# Side-chain swaps in a minibinder against a fungal glutaredoxin-like protein

The target was a glutaredoxin-like protein from Dothideomycetes.

Target sequence: MFRTTARLLDCRITFFTRSPCGLCDTAKAVVRNVEAKRPLTYHEINVMEPGQEKWKSMYEFDTPVIHIDKAGAPETTASSLKLMHRFKEEEVLNLMDAAEQS

The binder was a helical miniprotein of 91 residues.

Starting sequence: GGLRDFALDLIPLLEEIGKRNGVDLSKNFREKHIDVLESPEKFDSSKNEMEDFMIQSFLEEVQEIDISEEEWEKYKPKLRQIVEDFRRANQ

Modelled complex:
Amino acid sequence: MFRTTARLLDCRITFFTRSPCGLCDTAKAVVRNVEAKRPLTYHEINVMEPGQEKWKSMYEFDTPVIHIDKAGAPETTASSLKLMHRFKEEEVLNLMDAAEQS
Amino acid sequence: GGLRDFALDLIPLLEEIGKRNGVDLSKNFREKHIDVLESPEKFDSSKNEMEDFMIQSFLEEVQEIDISEEEWEKYKPKLRQIVEDFRRANQ
Repeated sequence: MFRTTARLLDCRITFFTRSPCGLCDTAKAVVRNVEAKRPLTYHEINVMEPGQEKWKSMYEFDTPVIHIDKAGAPETTASSLKLMHRFKEEEVLNLMDAAEQS
Repeated sequence: GGLRDFALDLIPLLEEIGKRNGVDLSKNFREKHIDVLESPEKFDSSKNEMEDFMIQSFLEEVQEIDISEEEWEKYKPKLRQIVEDFRRANQ
């Protein structure tokens, strides 16, 4: 009957993408595989869409990029833990651990 | 014109990056964009889709060589300049 409040438990992964992007498709599969093994909150931002000019200026030439933020972080920022380009499940899991300890 | 000149500006940068790594990074890029290079009049340089496709092609070649973030930061400003110049010229 004890329940832990859900507010605190899931890291957030923000996936910065563009279309078309073959490397992004590969990286999305990696993140899905992590999600299948460990809860996370997933948000996706297309850096080329109107209104995303801050992220376009940072990441237009670097997609895919993911930010990993601890549960409860208000917004993802340029200082968030991140992985770029090509990354593996274990790298994502390691940064999720790091975000939870920060 | 437009997209052909863009491809011709990108190729030397790919060759520069490849030279440091002992590979020819421009080969697949040239093959993928051969129609732009040989028949540029068939392409509309004002279309963002072709620009984005060409940029993505460039990035994929660079990322195949597992370039470090530090090394990439040296070349990324050159890419940005080429892209900004192309966008400016094709407004």

The site lay mostly on target loops, taking in E60, F61 and D62, the stretch from R18 to L23, and H85 and R86. The binder faced it with helices 3 and 4. Every structure and binding effect described here was computed, not measured. Each variant was made from the best design so far, called the parent sequence, and compared with it.

## Helices 3 and 4 across the target loops

The first variant combined E64→Q, L79→S and R80→Y, and was predicted to be severely damaging. On helix 3, Q64 lost the salt bridge that glutamate had made with target R86. On helix 4, S79 and Y80 still touched target F61, but the binder shifted, and its D52 no longer paired with target R18. The harm could not be assigned to any one swap.

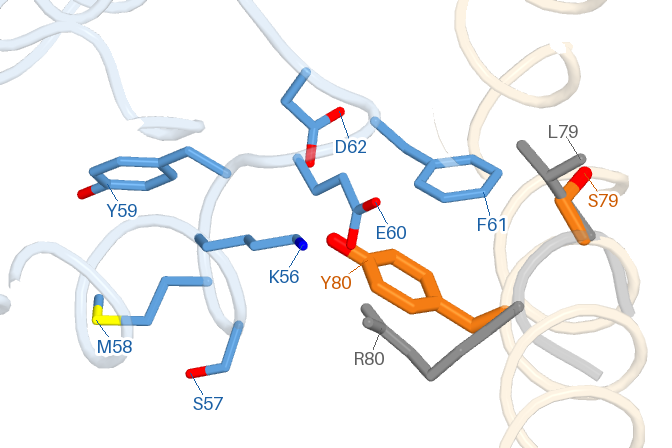
R80→Y and L79→S near target E60, F61 and D62, with old side chains in gray, new ones in orange and target residues in blue. In every panel, a dashed line is a polar contact in that particular model; only those that persist from model to model count as bonds in the text.

Q63→N, on helix 3, was predicted to be tolerated, with no real change. Glutamine had rested against target L23 and H85. The shorter amide kept L23, left H85 and hydrogen-bonded through its backbone to target R86, which may have been an even trade. Like every merely tolerated swap, it was not carried forward.

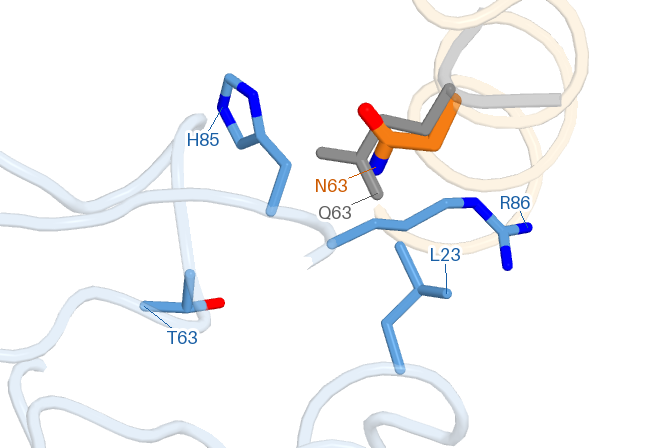
Q63→N beside target L23, H85 and R86.

Trimming helix 4 with L79→A was also predicted to be tolerated. Alanine no longer reached target F61, while elsewhere binder E60 gained a hydrogen bond to the backbone of target G22. Other binder side chains still surrounded the aromatic ring, perhaps making the leucine dispensable.

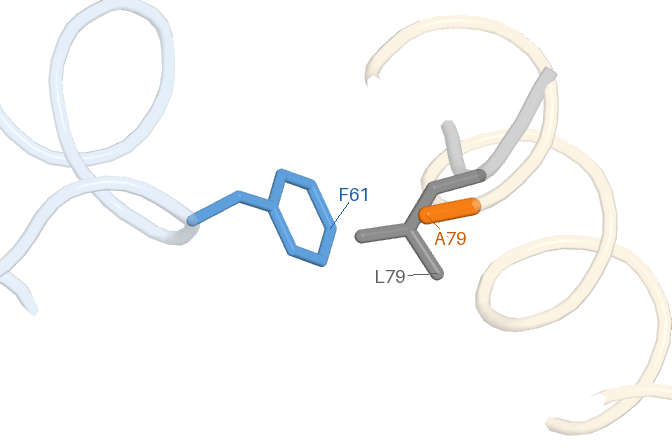
L79→A beside target F61.

Together, E64→Y, W72→N and R80→L were predicted to be severely damaging. In the parent sequence, E64 had paired with target R86, W72 had hydrogen-bonded to target D62, and R80 had leaned on target F61. The variant could not be placed reliably on the target, so its contacts were unknown. Removing an acid and a broad indole ring at once may have left too little to orient it.

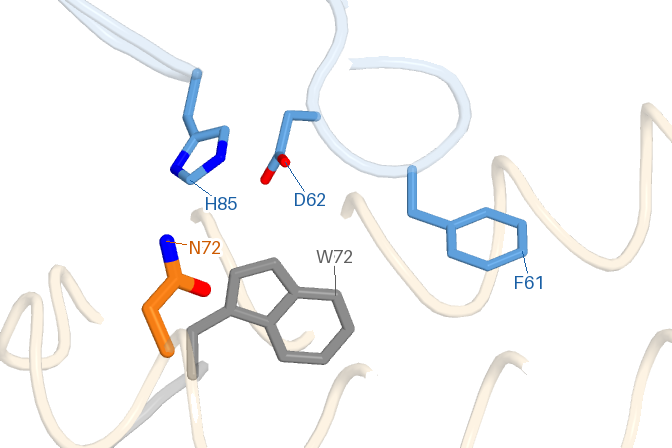
W72→N near target F61, D62 and H85.

The variant with D52→Q, Q63→D and R80→L was predicted to be damaging. Binder position 52 exchanged its salt bridge to target R18 for contact with target M48. D63 stayed against target L23, left H85 and formed a salt bridge with R86, while L80 remained on target F61. The new charge pair apparently did not offset the other changes, whose separate effects were unresolved.

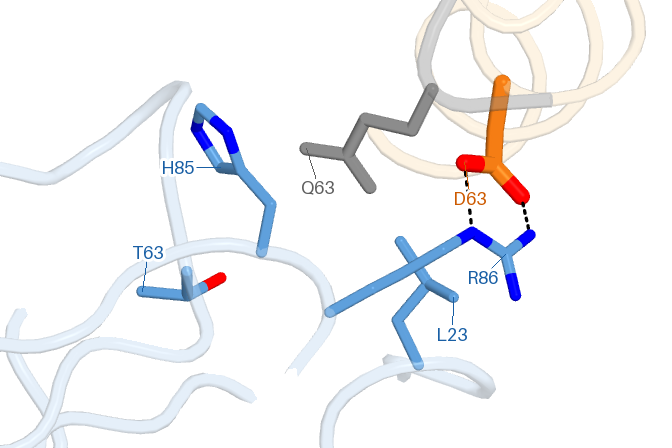
Q63→D beside target L23, H85 and R86.

## Polar positions near target R18 and on helix 2

D52→N, on helix 3, was predicted to be advantageous and entered the parent sequence. The salt bridge with target R18 became a hydrogen bond, and another formed to the backbone of target S19. Unlike aspartate, asparagine can donate hydrogen bonds as well as accept them, which may have suited this edge of the site, although the contacts alone did not establish the cause.

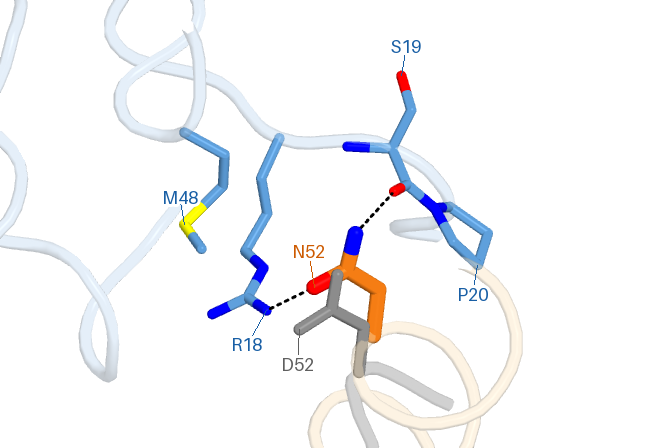
D52→N near target R18, S19, P20 and M48.

On helix 2, N28→D was predicted to be tolerated and essentially neutral. Neither residue made a lasting contact with the target, so the added charge was probably too distant to matter.

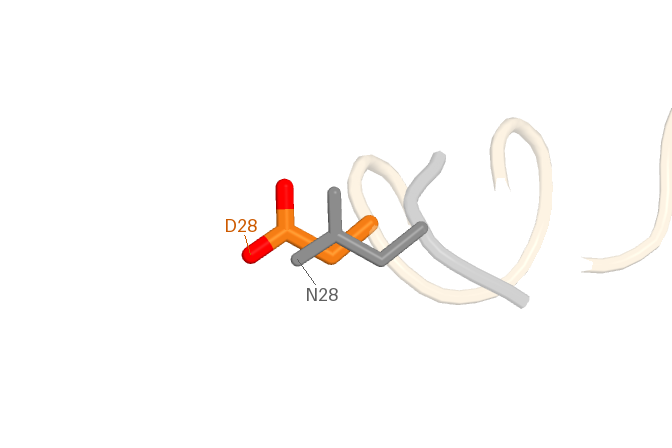
N28→D, with no target residue close enough to be drawn.

The conservative swap R87→K, on helix 4, was predicted to be tolerated. Arginine had formed a salt bridge with target E60 while lying near the positive charges of target R18 and K56. Lysine stayed near only K56, so the lost attraction and the reduced repulsion may have cancelled. Binder N52 also lost its bond to target S19.

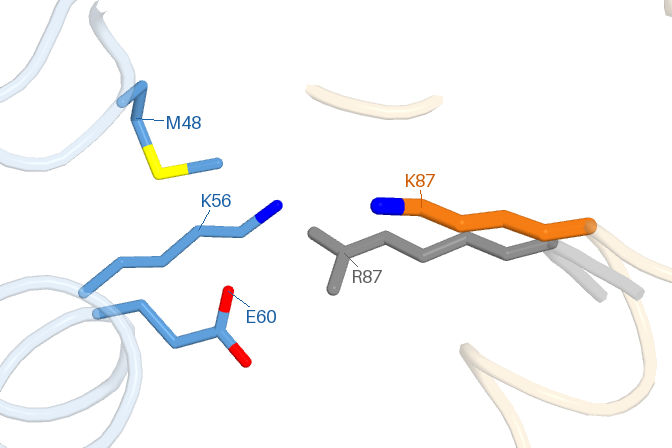
R87→K near target M48, K56 and E60.

## The middle of helix 3

E60→W on the binder was predicted to be tolerated, bringing no clear gain. A hydrogen bond to the backbone of target G22 gave way to nonpolar contact with target L23, plausibly of similar worth. Elsewhere, binder R80 gained a hydrogen bond to the backbone of target S57, and N52 lost the one to target S19.

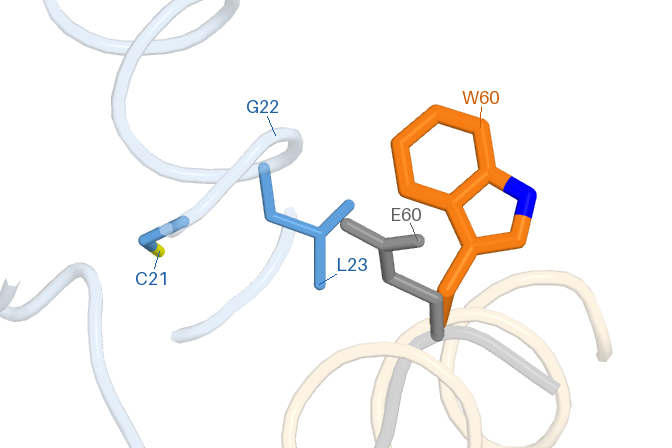
Binder E60→W beside target C21, G22 and L23.

The isomer swap I55→L was likewise predicted to be tolerated. Both side chains lay against target F61, suggesting that either aliphatic shape could cover this part of the ring. Binder K76 settled against target D62, and again the bond to target S57 appeared as the one to S19 disappeared.

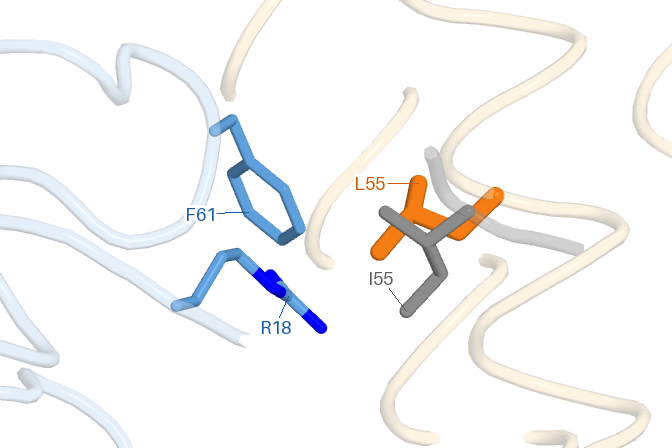
I55→L near target R18 and F61.

Enlarging the next residue with Q56→W was predicted to be tolerated too. Glutamine had hydrogen-bonded to target R18 and nestled against R18, P20 and C21, whereas tryptophan touched only P20. Binder contacts with target S19, H85 and R86 were also lost, while K76 made closer contact with target D62. The contacts did not explain why these losses cost so little.

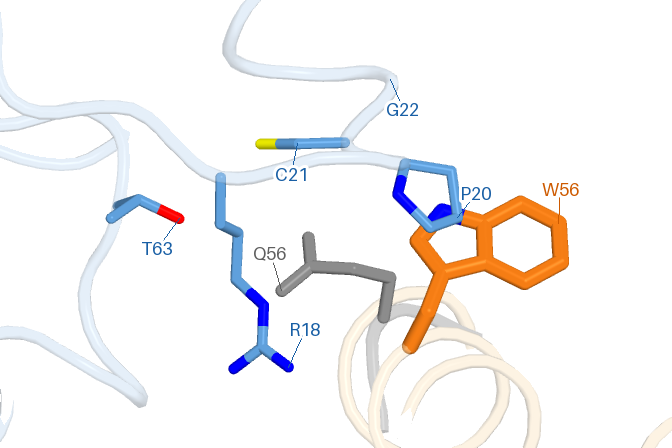
Q56→W beside target R18, P20 and C21.

## Around target F61 and D62

K76→A, on helix 4, was predicted to be severely damaging. Lysine had lain against target F61 and formed a salt bridge with target D62, and alanine did neither. Farther away, binder N52 lost its bonds to target R18 and S19, and Q56 left target C21, although R80 gained the bond to target S57. Lysine's hydrocarbon stem and charged tip seemed well matched to an aromatic ring beside an acid.

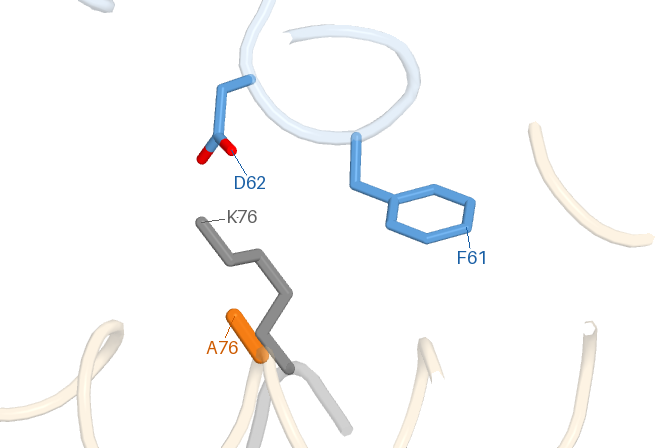
K76→A beside target F61 and D62.

The combination of Q56→M, Q63→R and L79→I was predicted to be advantageous, and all three swaps joined the parent sequence. M56 lay against target R18 and C21, giving up glutamine's hydrogen bond and its contact with P20. I79 stayed on target F61. R63 preserved the contacts with target L23, H85 and R86, and added a salt bridge to D62 and hydrogen bonds to H85 and the F61 backbone.

Binder W72 now touched target F61 and R80 bonded to target S57, while N52 let go of target S19. Arginine's reach and charge offered the most plausible reason for the gain, but no variant tested that swap alone.

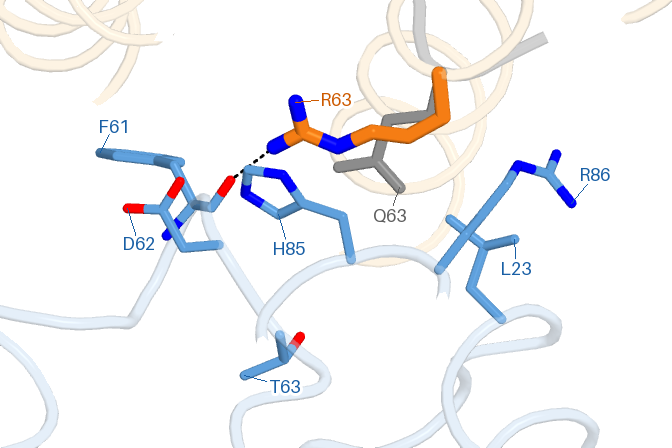
Q63→R among target L23, F61, D62, H85 and R86.

## From target R18 toward F61 and H85

Restoring an acid with N52→E was predicted to be tolerated, leaving the design about level. The hydrogen bond to target R18 became a salt bridge. Since aspartate had made that bridge too and had fared worse than asparagine in an earlier background, charge alone did not explain the preferences here.

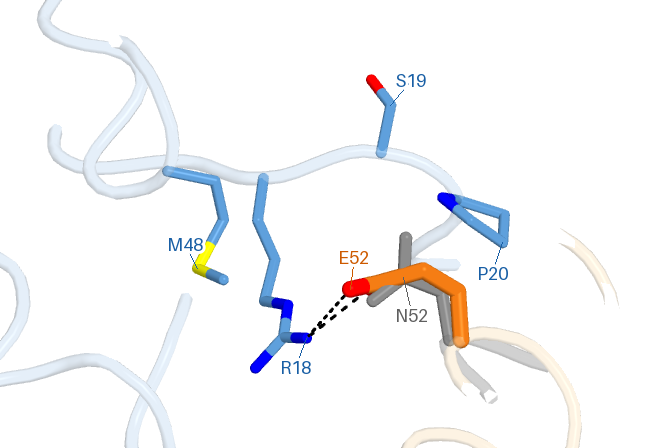
N52→E near target R18, S19 and M48.

Made together, I55→F, M56→I and V83→L were predicted to be severely damaging. F55 and L83 both still touched target F61, while I56 kept target R18 but lost C21. Larger side chains may have crowded the ring, or branched isoleucine may have fitted less well than flexible methionine. The modest change in contacts did not account for so large an effect.

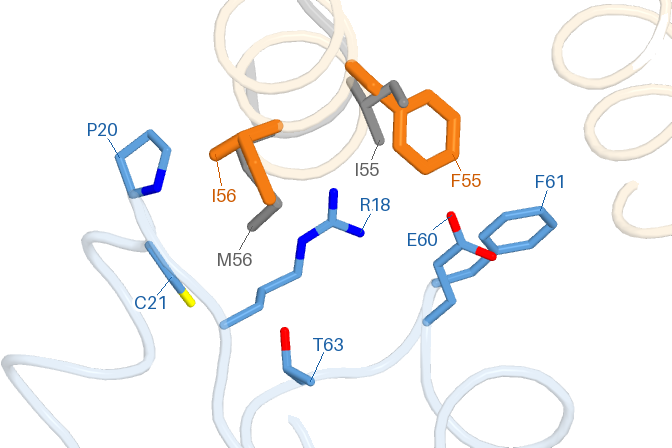
M56→I and I55→F near target R18, C21 and F61.

R63→F alone was predicted to be severely damaging. Arginine had linked target L23, F61, D62, H85 and R86, and with phenylalanine no dependable binding arrangement emerged. A rigid nonpolar ring can supply neither the salt bridge nor the side-chain hydrogen bonds. Because glutamine and asparagine had been workable earlier, the ring's shape or lack of polarity probably mattered beyond the lost charge.

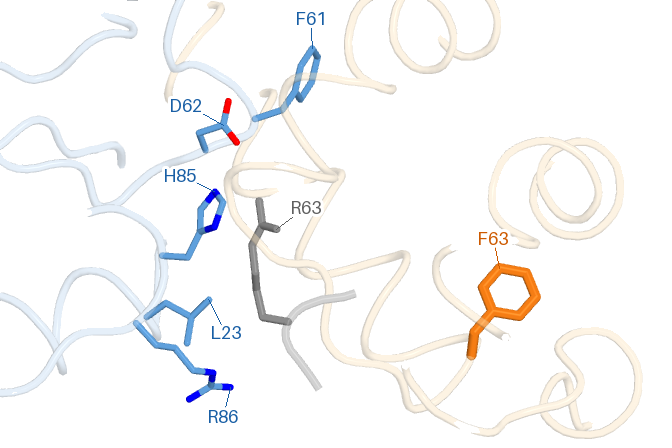
R63→F laid onto the earlier design's pose, near target L23, F61, D62, H85 and R86.

On helix 4, R80→L was predicted to be tolerated, with little net effect. Leucine lost the hydrogen bond to the backbone of target S57 but stayed against target F61, while binder K76 slipped off that ring. Nonpolar contact seemed sufficient at position 80, hinting that this swap had not been the main problem in the earlier combinations containing it.

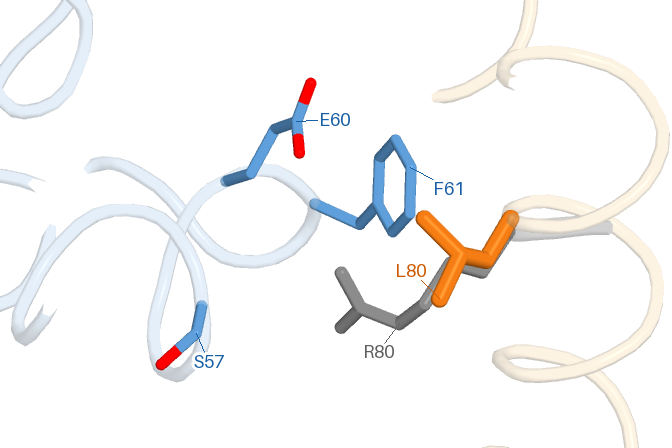
R80→L beside target S57, E60 and F61.

## The whole interface

The best design carried D52→N, Q56→M, Q63→R and L79→I, which together were predicted to be strongly advantageous over the start.

Final sequence: GGLRDFALDLIPLLEEIGKRNGVDLSKNFREKHIDVLESPEKFDSSKNEMENFMIMSFLEEVREIDISEEEWEKYKPKIRQIVEDFRRANQ

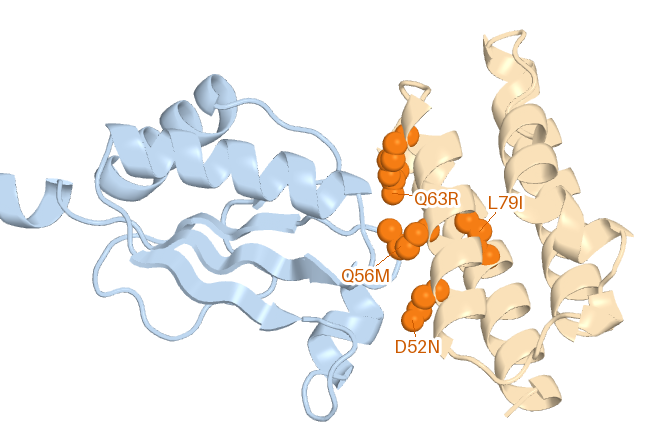
The whole final complex, with the target in pale blue, the binder in pale orange and side chains that differ from the start as orange spheres.

The predictions favored a binder that surrounded target F61 with hydrocarbon and met the neighboring D62 with long, positively charged side chains. Binder I55, L59, W72, I79, V83 and the stems of K76 and R80 covered the ring. K76 and R63 both paired with target D62, and single swaps marked them most clearly as carrying the interface.

Along the rest of helix 3, the favored design offered target R18 a polar partner at position 52, with asparagine and glutamate about equal. It also placed flexible M56 against target R18 and C21, and retained E64 opposite target R86, though the benefit of neither was isolated. There was room for leucine at binder positions 55 and 80, tryptophan at 60, alanine at 79 and lysine at 87.

The predictions argued against cutting K76 back to alanine or putting phenylalanine at 63. They also disfavored replacing E64 together with helix 4 contact residues, and enlarging positions 55 and 83 while placing a branched side chain at 56.